Client: What chemical problem does this site pose for an antibody?

Consultant: The target, an integrase DNA-binding domain-containing protein from Roseomonas mucosa, mixes acidic, basic and greasy side chains across helices, strands and loops. A binder has to suit them all while making up for the water it displaces. Every structure and outcome here is a computed prediction, with no binding measurements behind it.

Client: Here is the target sequence: MKVRALLAKGEAKRTSDGGNLYLVVTGPETGNWALRYMREGKAREMGLGAAVLDGRGAGLTLAEARDEAARLVRILRDGGDPLAVWIGME

And here is the starting antibody Fv, numbered sequentially along each chain: VH: EVQLVESGGGLVQPGGSLRLSCAASGFTFSRFPMNWVRQAPGKGLEWVANIKNNGRLKYYVDSVRGRFTISRDNAKNSLYLQMNSLRAEDTAVYYCARFAVEQKKDNKNKGTYWGQGTLVTVSS VL: DIQMTQSPSTLSASVGDRVTITCRASQSVDDYLAWYQQKPRKAPKLLIYKASSLQSGVPSRFSGSGSGTEFTLTISSLQPDDFATYYCQQLNTIPMTFGGGTKVEIK

Structure prediction before any mutation:
């Protein structure tokens, strides 16, 4: 995934990182990471935070977003609720 | 017994700074996202900030973004809110809170808990 | 952000009345909704979690219903201890926003 190019283009869309992780661009230089998954027969999308290009901003780099997505997908595979963990308890 | 105890409130002038603390006990603090919620006098509850377990992911209500910094020290079981460039509209009781979707009375690692709050007054 | 619209903002009632408070979300929060009671100078107290589950120690006259975008808190027979302000909170999405509150007063 070419995060810098997608943010610079600023086209409003969701771009998959090849799995459950998506970059959601809403405007120029404005993007958020999202996790999209199925749970209890429903398609769900949960926000993971703002997309940043380096580790100095408030939000997640691509590498950090991939780490969080992998952790939450493991919770889902173990039968848990990723949202409940994300909001309250690991 | 789960306890959250806020401190650091007081009177400060507009443009000033204040650091709030929340001491946590009775649960494994490092495993939980934590929140600040405020309530202006005579007004409703407003969520202010959230910080995830490892202290790296932080979220803020728009009105405080760039002025407030949430942080945590997991070794000290403590949550912090650094408040800079304070304004009169930041006057509120500030609560430390742990939220949960599910509740379980017998499990200190499940459930929603609030502190009793600390008052911040921003006035000339 | 998900806006939580709570109504009414103020409600006058007598002991024994059935009281209904509503909370509407600007988009679906499924059943990730909590109800709180708050008395002056006190922290909020959890009443209902997951839209309809009664918190331990809360009297059975309190009940919650709804899912998606529309939720209700019902007090089947109002008691003197129930004069307070009530808030909903969605836990589906950060920021975990609150409704504006409903103050229940003596008529």
């Amino acid at each position: 995934m070419k995060v810098r190019a997608l943010l610079a283009k600023g086209e409003a869309k969701r771009t998959s990182d090849g799995g459950n992780l998506y970059l959601v661009v809403t405007g120029p230089e404005t993007g958020n990471w999202a996790l999209r998954y199925m749970r209890e027969g429903k398609a769900r999308e949960m926000g993971l935070g703002a997309a940043v290009l380096d580790g100095r901003g408030a939000g997640l780099t691509l590498a950090e977003a991939r780490d969080e997505a992998a952790r939450l997908v493991r919770i889902l595979r173990d039968g848990g609720d990723p949202l409940a963990v994300w909001i309250g308890m690991e | 017994e789960v306890q959250l105890v806020e401190s650091g409130g007081g009177l400060v002038q507009p443009g000033g700074s204040l650091r709030l603390s929340c001491a946590a006990s009775g649960f494994t603090f490092s495993r939980f996202p934590m929140n600040w919620v405020r309530q202006a006098p005579g007004k409703g509850l407003e969520w202010v900030a959230n910080i995830k377990n490892n202290g790296r992911l932080k979220y803020y209500v728009d009105s405080v973004r760039g002025r407030f910094t949430i942080s945590r020290d997991n070794a000290k079981n403590s949550l912090y809110l650094q408040m800079n460039s304070l304004r009169a509209e930041d006057t509120a009781v500030y609560y430390c809170a742990r939220f949960a979707v599910e509740q379980k009375k017998d499990n200190k690692n499940k459930g929603t808990y609030w502190g009793q709050g600390t008052l911040v007054t921003v006035s000339s | 952000d998900i806006q939580m619209t709570q109504s009414p903002s103020t409600l006058s009632a007598s002991v024994g009345d059935r009281v209904t408070i509503t909370c509407r979300a600007s988009q679906s929060v499924d059943d990730y909704l909590a109800w709180y009671q708050q008395k002056p100078r006190k922290a909020p107290k959890l009443l209902i979690y997951k839209a309809s589950s009664l918190q331990s120690g809360v009297p059975s006259r309190f009940s919650g219903s709804g899912s998606g975008t529309e939720f209700t808190l019902t007090i089947s027979s109002l008691q003197p201890d129930d004069f307070a302000t009530y808030y909903c909170q969605q836990l589906n999405t950060i920021p975990m926003t609150f409704g504006g509150g409903t103050k229940v007063e003596i008529k």

What would you expect from heavy L57R together with light T93S?

Consultant: Expect stronger binding, probably. In CDR-H2, Leu57 rests against the target's Leu60, Glu68 and Trp86. Arginine instead forms salt bridges with Asp67 and Glu68 on an acidic helix, despite the like charge of nearby Arg71. In CDR-L3, Thr93 has no steady contact, whereas serine hydrogen-bonds to the backbone of target Gly47. Light Ile94 and heavy Arg65 also gain backbone bonds. Neither swap can take sole credit, and both enter the running best.

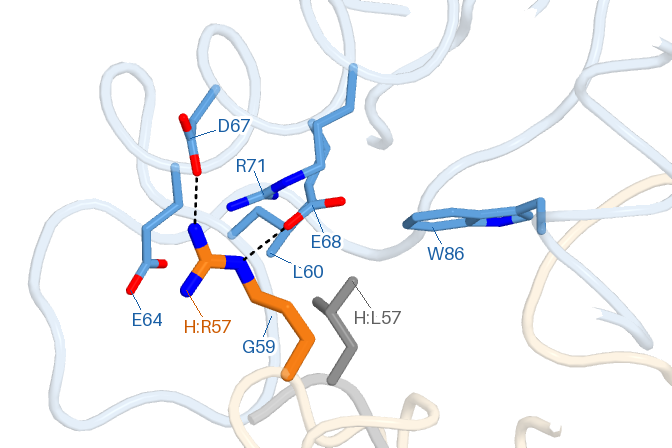
Heavy L57R near target Glu64, Asp67, Glu68 and Arg71, with the old side chain gray, the new one orange and target residues blue. Here and below, any dashes link polar atoms that lie close in one sampled model; some don't hold up in repeat predictions, and the text doesn't count them.

Client: What consequence does heavy V101I have?

Consultant: Essentially none is predicted. Val101 in CDR-H3 touches the target's Leu83, Ala84 and Ile87, and isoleucine keeps only the leucine and isoleucine contacts. The extra carbon seems to add little, so the running best stands.

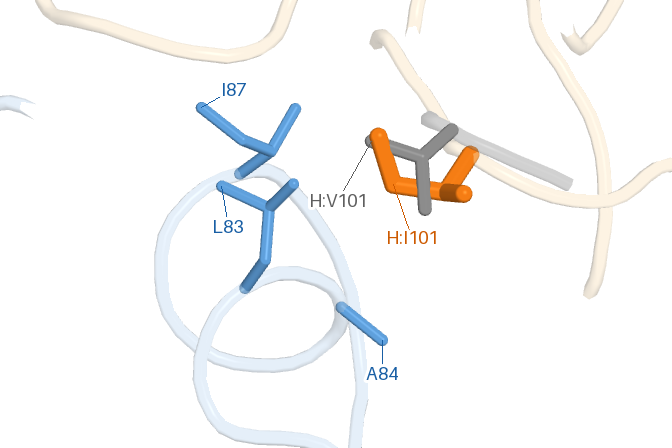
Heavy V101I beside target Leu83, Ala84 and Ile87.

Client: Would heavy P33N combined with V101I strengthen the grip?

Consultant: Yes, in the prediction. Pro33 in CDR-H1 lies against target Ile87 and Gly88 but cannot donate a hydrogen bond. Asparagine bonds to the backbone of Val85, Trp86 and Ile87, and its own backbone pairs with Gly88. Heavy Ile101 touches the same three residues as valine. Since V101I alone is neutral, asparagine is the likelier cause. Both swaps carry forward.

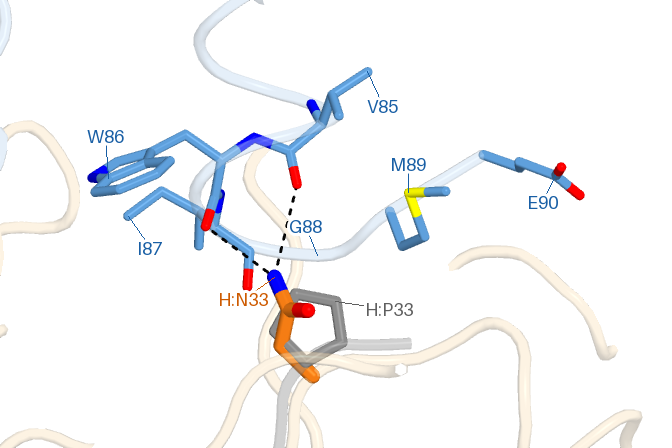
Heavy P33N beside target Val85, Trp86, Ile87 and Gly88.

Client: Gain, loss or no change from light N92V?

Consultant: A predicted loss. Asn92 in CDR-L3 hydrogen-bonds to the backbone of target Glu45, while its main chain pairs with Gly47. Valine keeps that pairing and touches Met46 and Leu83, but the greasy contacts apparently cannot repay the lost bond. Asparagine stays.

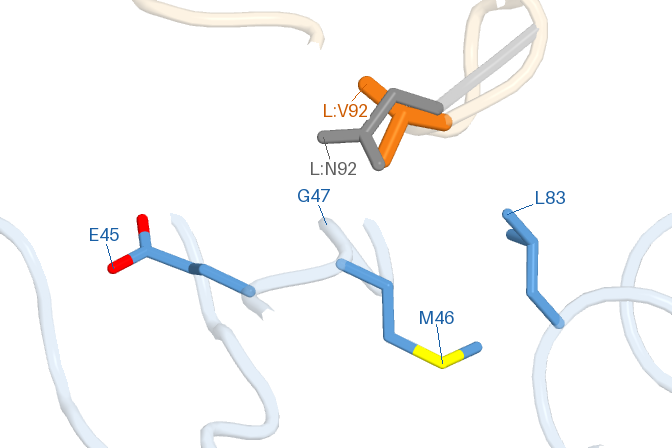
Light N92V among target Glu45, Met46, Gly47 and Leu83.

Client: What should I expect from light D30Q?

Consultant: Likely weaker binding. Asp30 in CDR-L1 forms a salt bridge with target Arg44. Glutamine hydrogen-bonds to Arg44 and the Glu45 backbone, yet these neutral bonds seem worth less than the charge pair. The candidate is dropped.

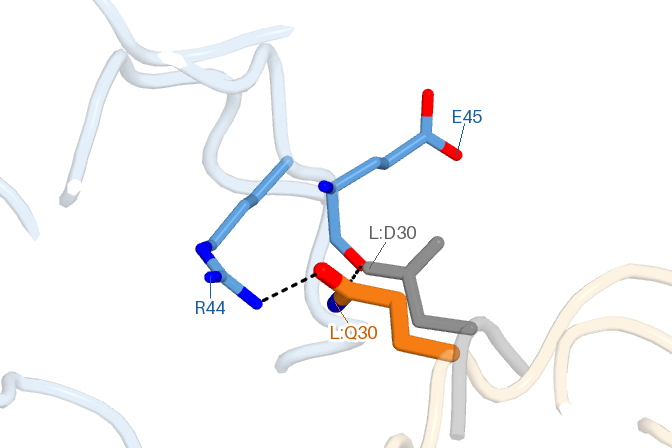
Light D30Q beside target Arg44 and Glu45.

Client: What does light I94M do to binding?

Consultant: Predicted binding becomes stronger. Both residues pair their backbone with target Gly47, and methionine actually gives up isoleucine's contact with Trp86, so the contacts don't explain the gain. Met94 joins the running best.

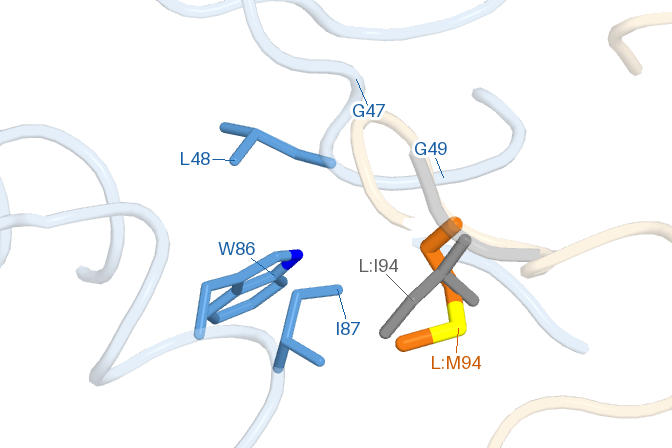
Light I94M near target Gly47, Trp86 and Ile87.

Client: Would heavy F32Y with light D30L tighten the hold?

Consultant: No, the modelled grip is far weaker. In CDR-H1, tyrosine leans on target Met89 just as phenylalanine does. Light Leu30 still touches Arg44 but loses the salt bridge, which makes it the main suspect, though this pair cannot settle that. Neither is kept.

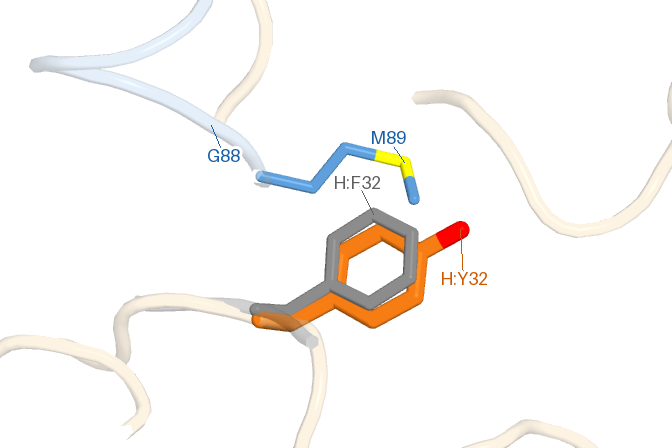
Heavy F32Y beside target Gly88 and Met89.

Client: Gain, loss or no change from light D30L alone?

Consultant: A large predicted loss, so this swap is enough to do the damage. Leucine lies against target Arg44 with neither charge nor a hydrogen-bonding group to offer it. Heavy Ile101 also slips off Ala84. Aspartate remains.

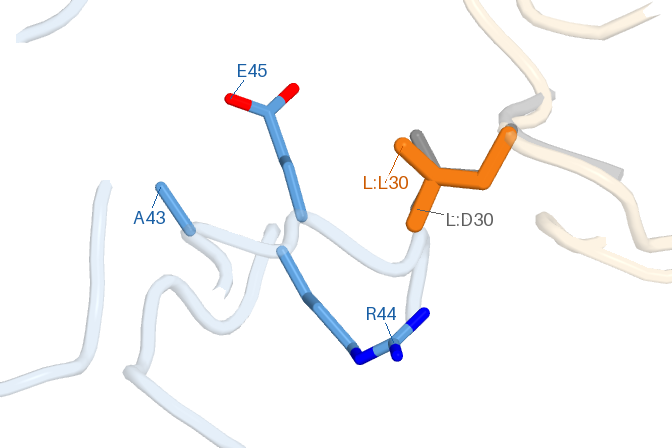
Light D30L beside target Ala43, Arg44 and Glu45.

Client: What would you expect of light D31E?

Consultant: Probably stronger binding. Asp31 in CDR-L1 has no lasting contact, while glutamate forms salt bridges with the target's Lys42 and Arg44. The charge is the same, so the added methylene presumably brings it within reach. This candidate becomes the running best.

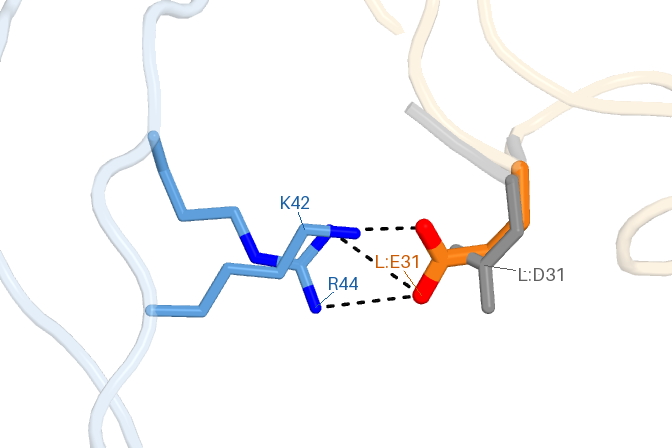
Light D31E with target Lys42 and Arg44.

Client: What follows from light N92S?

Consultant: Computed binding becomes weaker. Serine preserves the main-chain pairing with target Gly47 but loses the bond to Glu45's backbone. It is polar, but perhaps too short, and we keep asparagine.

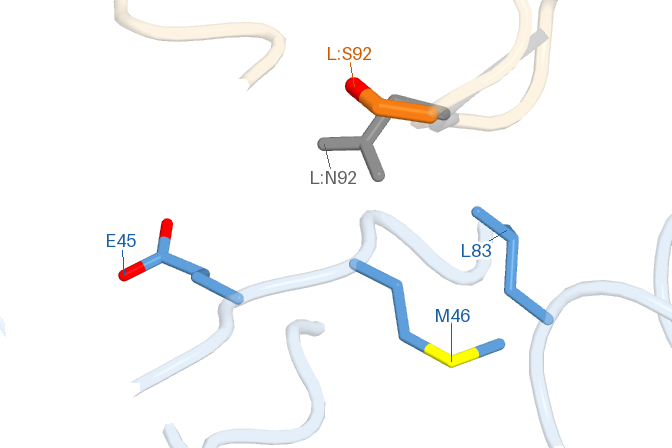
Light N92S near target Glu45, Met46 and Leu83.

Client: Would heavy F32Y plus heavy A100S strengthen binding?

Consultant: No, predicted binding stays roughly where it is. Position 32 remains on target Met89, and position 100 in CDR-H3 only grazes Ile87 either way. Heavy Arg31 loses a bond to the Glu90 backbone and heavy Asn109 leaves Met89, at no evident net cost. The running best is unchanged.

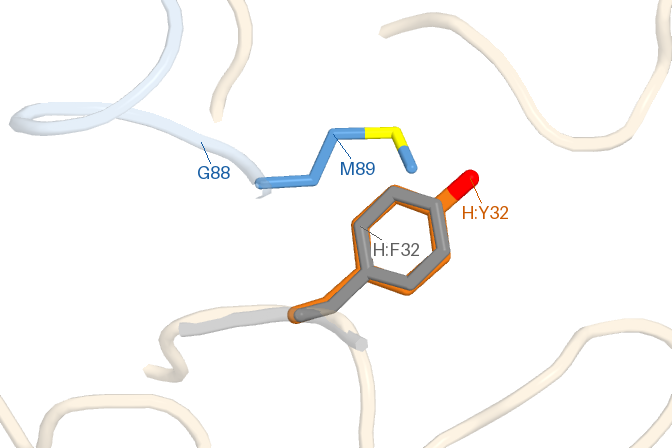
Heavy F32Y next to target Gly88 and Met89.

Client: Gain, loss or no change from heavy A100S by itself?

Consultant: No real change is predicted. Serine, like alanine, merely brushes target Ile87, and its hydroxyl finds no partner on the target. Alanine stays.

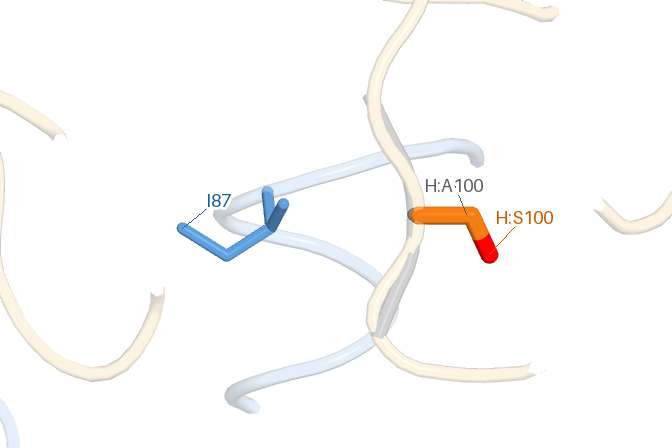
Heavy A100S near target Ile87.

Client: What would you expect from heavy A100D with light D30W?

Consultant: Expect roughly unchanged binding. Heavy Asp100 again hardly reaches target Ile87. Light Trp30 gives up the salt bridge but lies against Arg44 and Glu45 and hydrogen-bonds to the Ala43 backbone, while light Tyr32 loses touch with Arg44. The broad ring may compensate for the charge in a way glutamine and leucine cannot, although the paired swap leaves that uncertain. Neither carries forward.

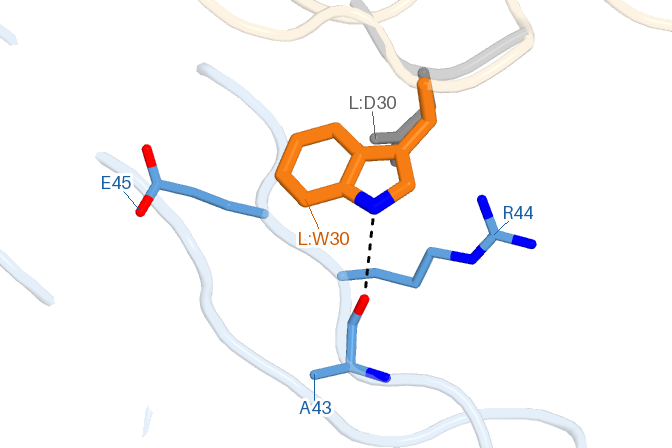
Light D30W beside target Ala43, Arg44 and Glu45.

Client: What consequence does light N92H have?

Consultant: Binding is predicted to weaken. Histidine keeps the bond to target Glu45 and touches Leu83, but loses the Gly47 pairing, and several heavy-chain contacts rearrange. Of the residues tried here, only asparagine holds both bonds, which may be why it does best. It stays.

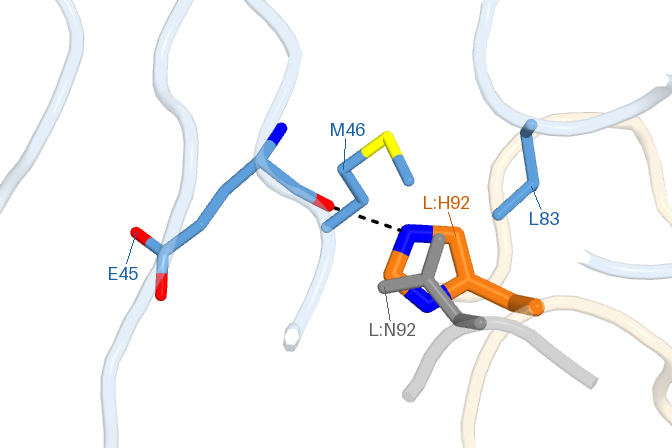
Light N92H near target Glu45, Met46 and Leu83.

Client: Would light Y32E improve the grip?

Consultant: No, it greatly weakens the predicted grip. Tyr32 in CDR-L1 sits against both target Arg44 and Leu83. Glutamate keeps only the leucine contact and forms no salt bridge, so it probably trades a useful ring for an unpaired charge beside a greasy residue. Tyrosine is retained.

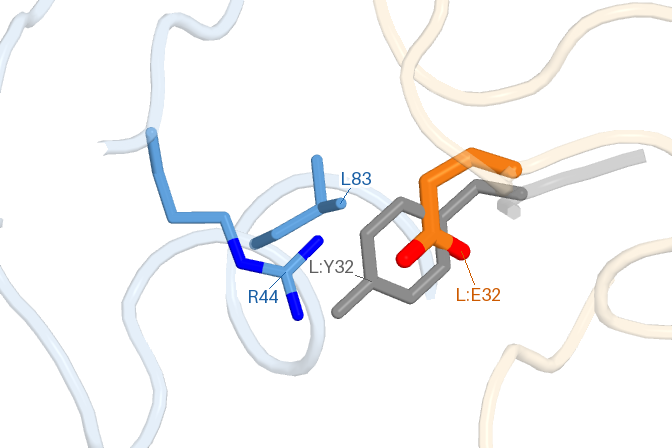
Light Y32E with target Arg44 and Leu83.

Client: Gain, loss or no change from heavy F32Y with heavy N53P?

Consultant: About no change, as computed. Position 32 still meets target Met89. In CDR-H2, Asn53 only skims Glu90 at this stage, and proline settles against it. Heavy Asn33 picks up contact with Ile87 while heavy Asn109 loses Met89. The running best holds.

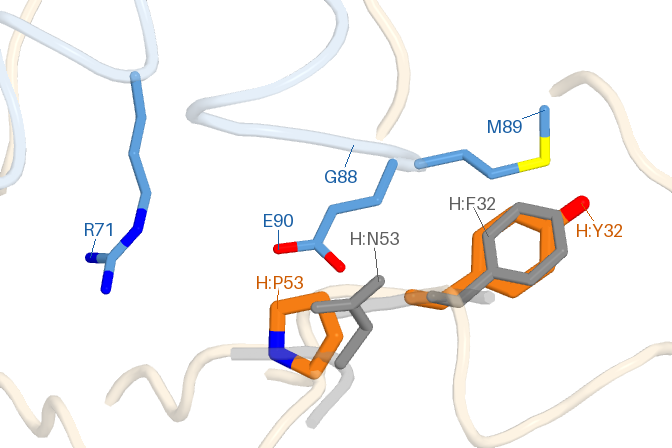
Heavy F32Y and N53P near target Gly88, Met89 and Glu90.

Client: What should I expect from heavy Y59D?

Consultant: Expect much the same binding. Tyr59 in CDR-H2 rests on target Leu60 and Trp86, whereas aspartate scarcely reaches Gly49, Ala50 and Gly59. Light Tyr32 gains a hydrogen bond to Arg44, and heavy Asn109 leaves Met89. The ring's packing seems dispensable or offset, but the swap is not adopted.

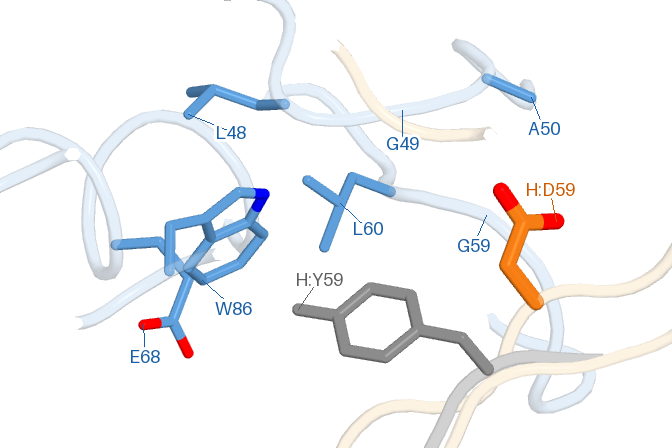
Heavy Y59D near target Gly49, Ala50, Gly59, Leu60 and Trp86.

Client: Which design comes out best overall?

Consultant: The one carrying heavy P33N, L57R and V101I with light D31E, T93S and I94M. It is predicted to bind far better than the start, with a confidently modelled interface.

Its sequence is: VH: EVQLVESGGGLVQPGGSLRLSCAASGFTFSRFNMNWVRQAPGKGLEWVANIKNNGRRKYYVDSVRGRFTISRDNAKNSLYLQMNSLRAEDTAVYYCARFAIEQKKDNKNKGTYWGQGTLVTVSS VL: DIQMTQSPSTLSASVGDRVTITCRASQSVDEYLAWYQQKPRKAPKLLIYKASSLQSGVPSRFSGSGSGTEFTLTISSLQPDDFATYYCQQLNSMPMTFGGGTKVEIK

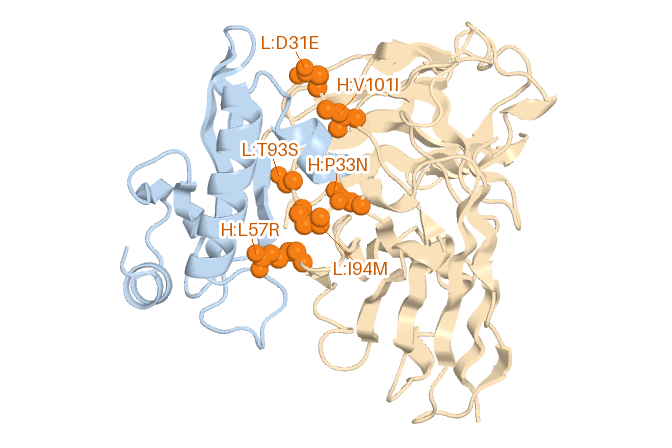
The final complex, with the target pale blue, the binder pale orange and side chains that differ from the start as orange spheres.

Client: So what does this target want from a binder?

Consultant: The predictions favor opposite charges placed within reach. That means aspartate at light 30 and glutamate at light 31 for the target's Lys42 and Arg44 patch, and probably arginine at heavy 57 for Glu64, Asp67 and Glu68. They also favor hydrogen bonds to exposed target backbone: asparagine at light 92 for Glu45 and Gly47, apparently supported by serine at light 93, and asparagine at heavy 33 for the stretch from Val85 to Gly88.

Tyrosine suits light 32, against Arg44 and Leu83, and either valine or isoleucine at heavy 101 covers Leu83 and Ile87. Methionine is preferred at light 94 for unclear reasons, while heavy 32, 53, 59 and 100 appear tolerant of the swaps tried. The predictions argue against valine, serine or histidine at light 92 and glutamine at light 30, and most strongly against leucine at light 30 or glutamate in place of the light Tyr32 ring.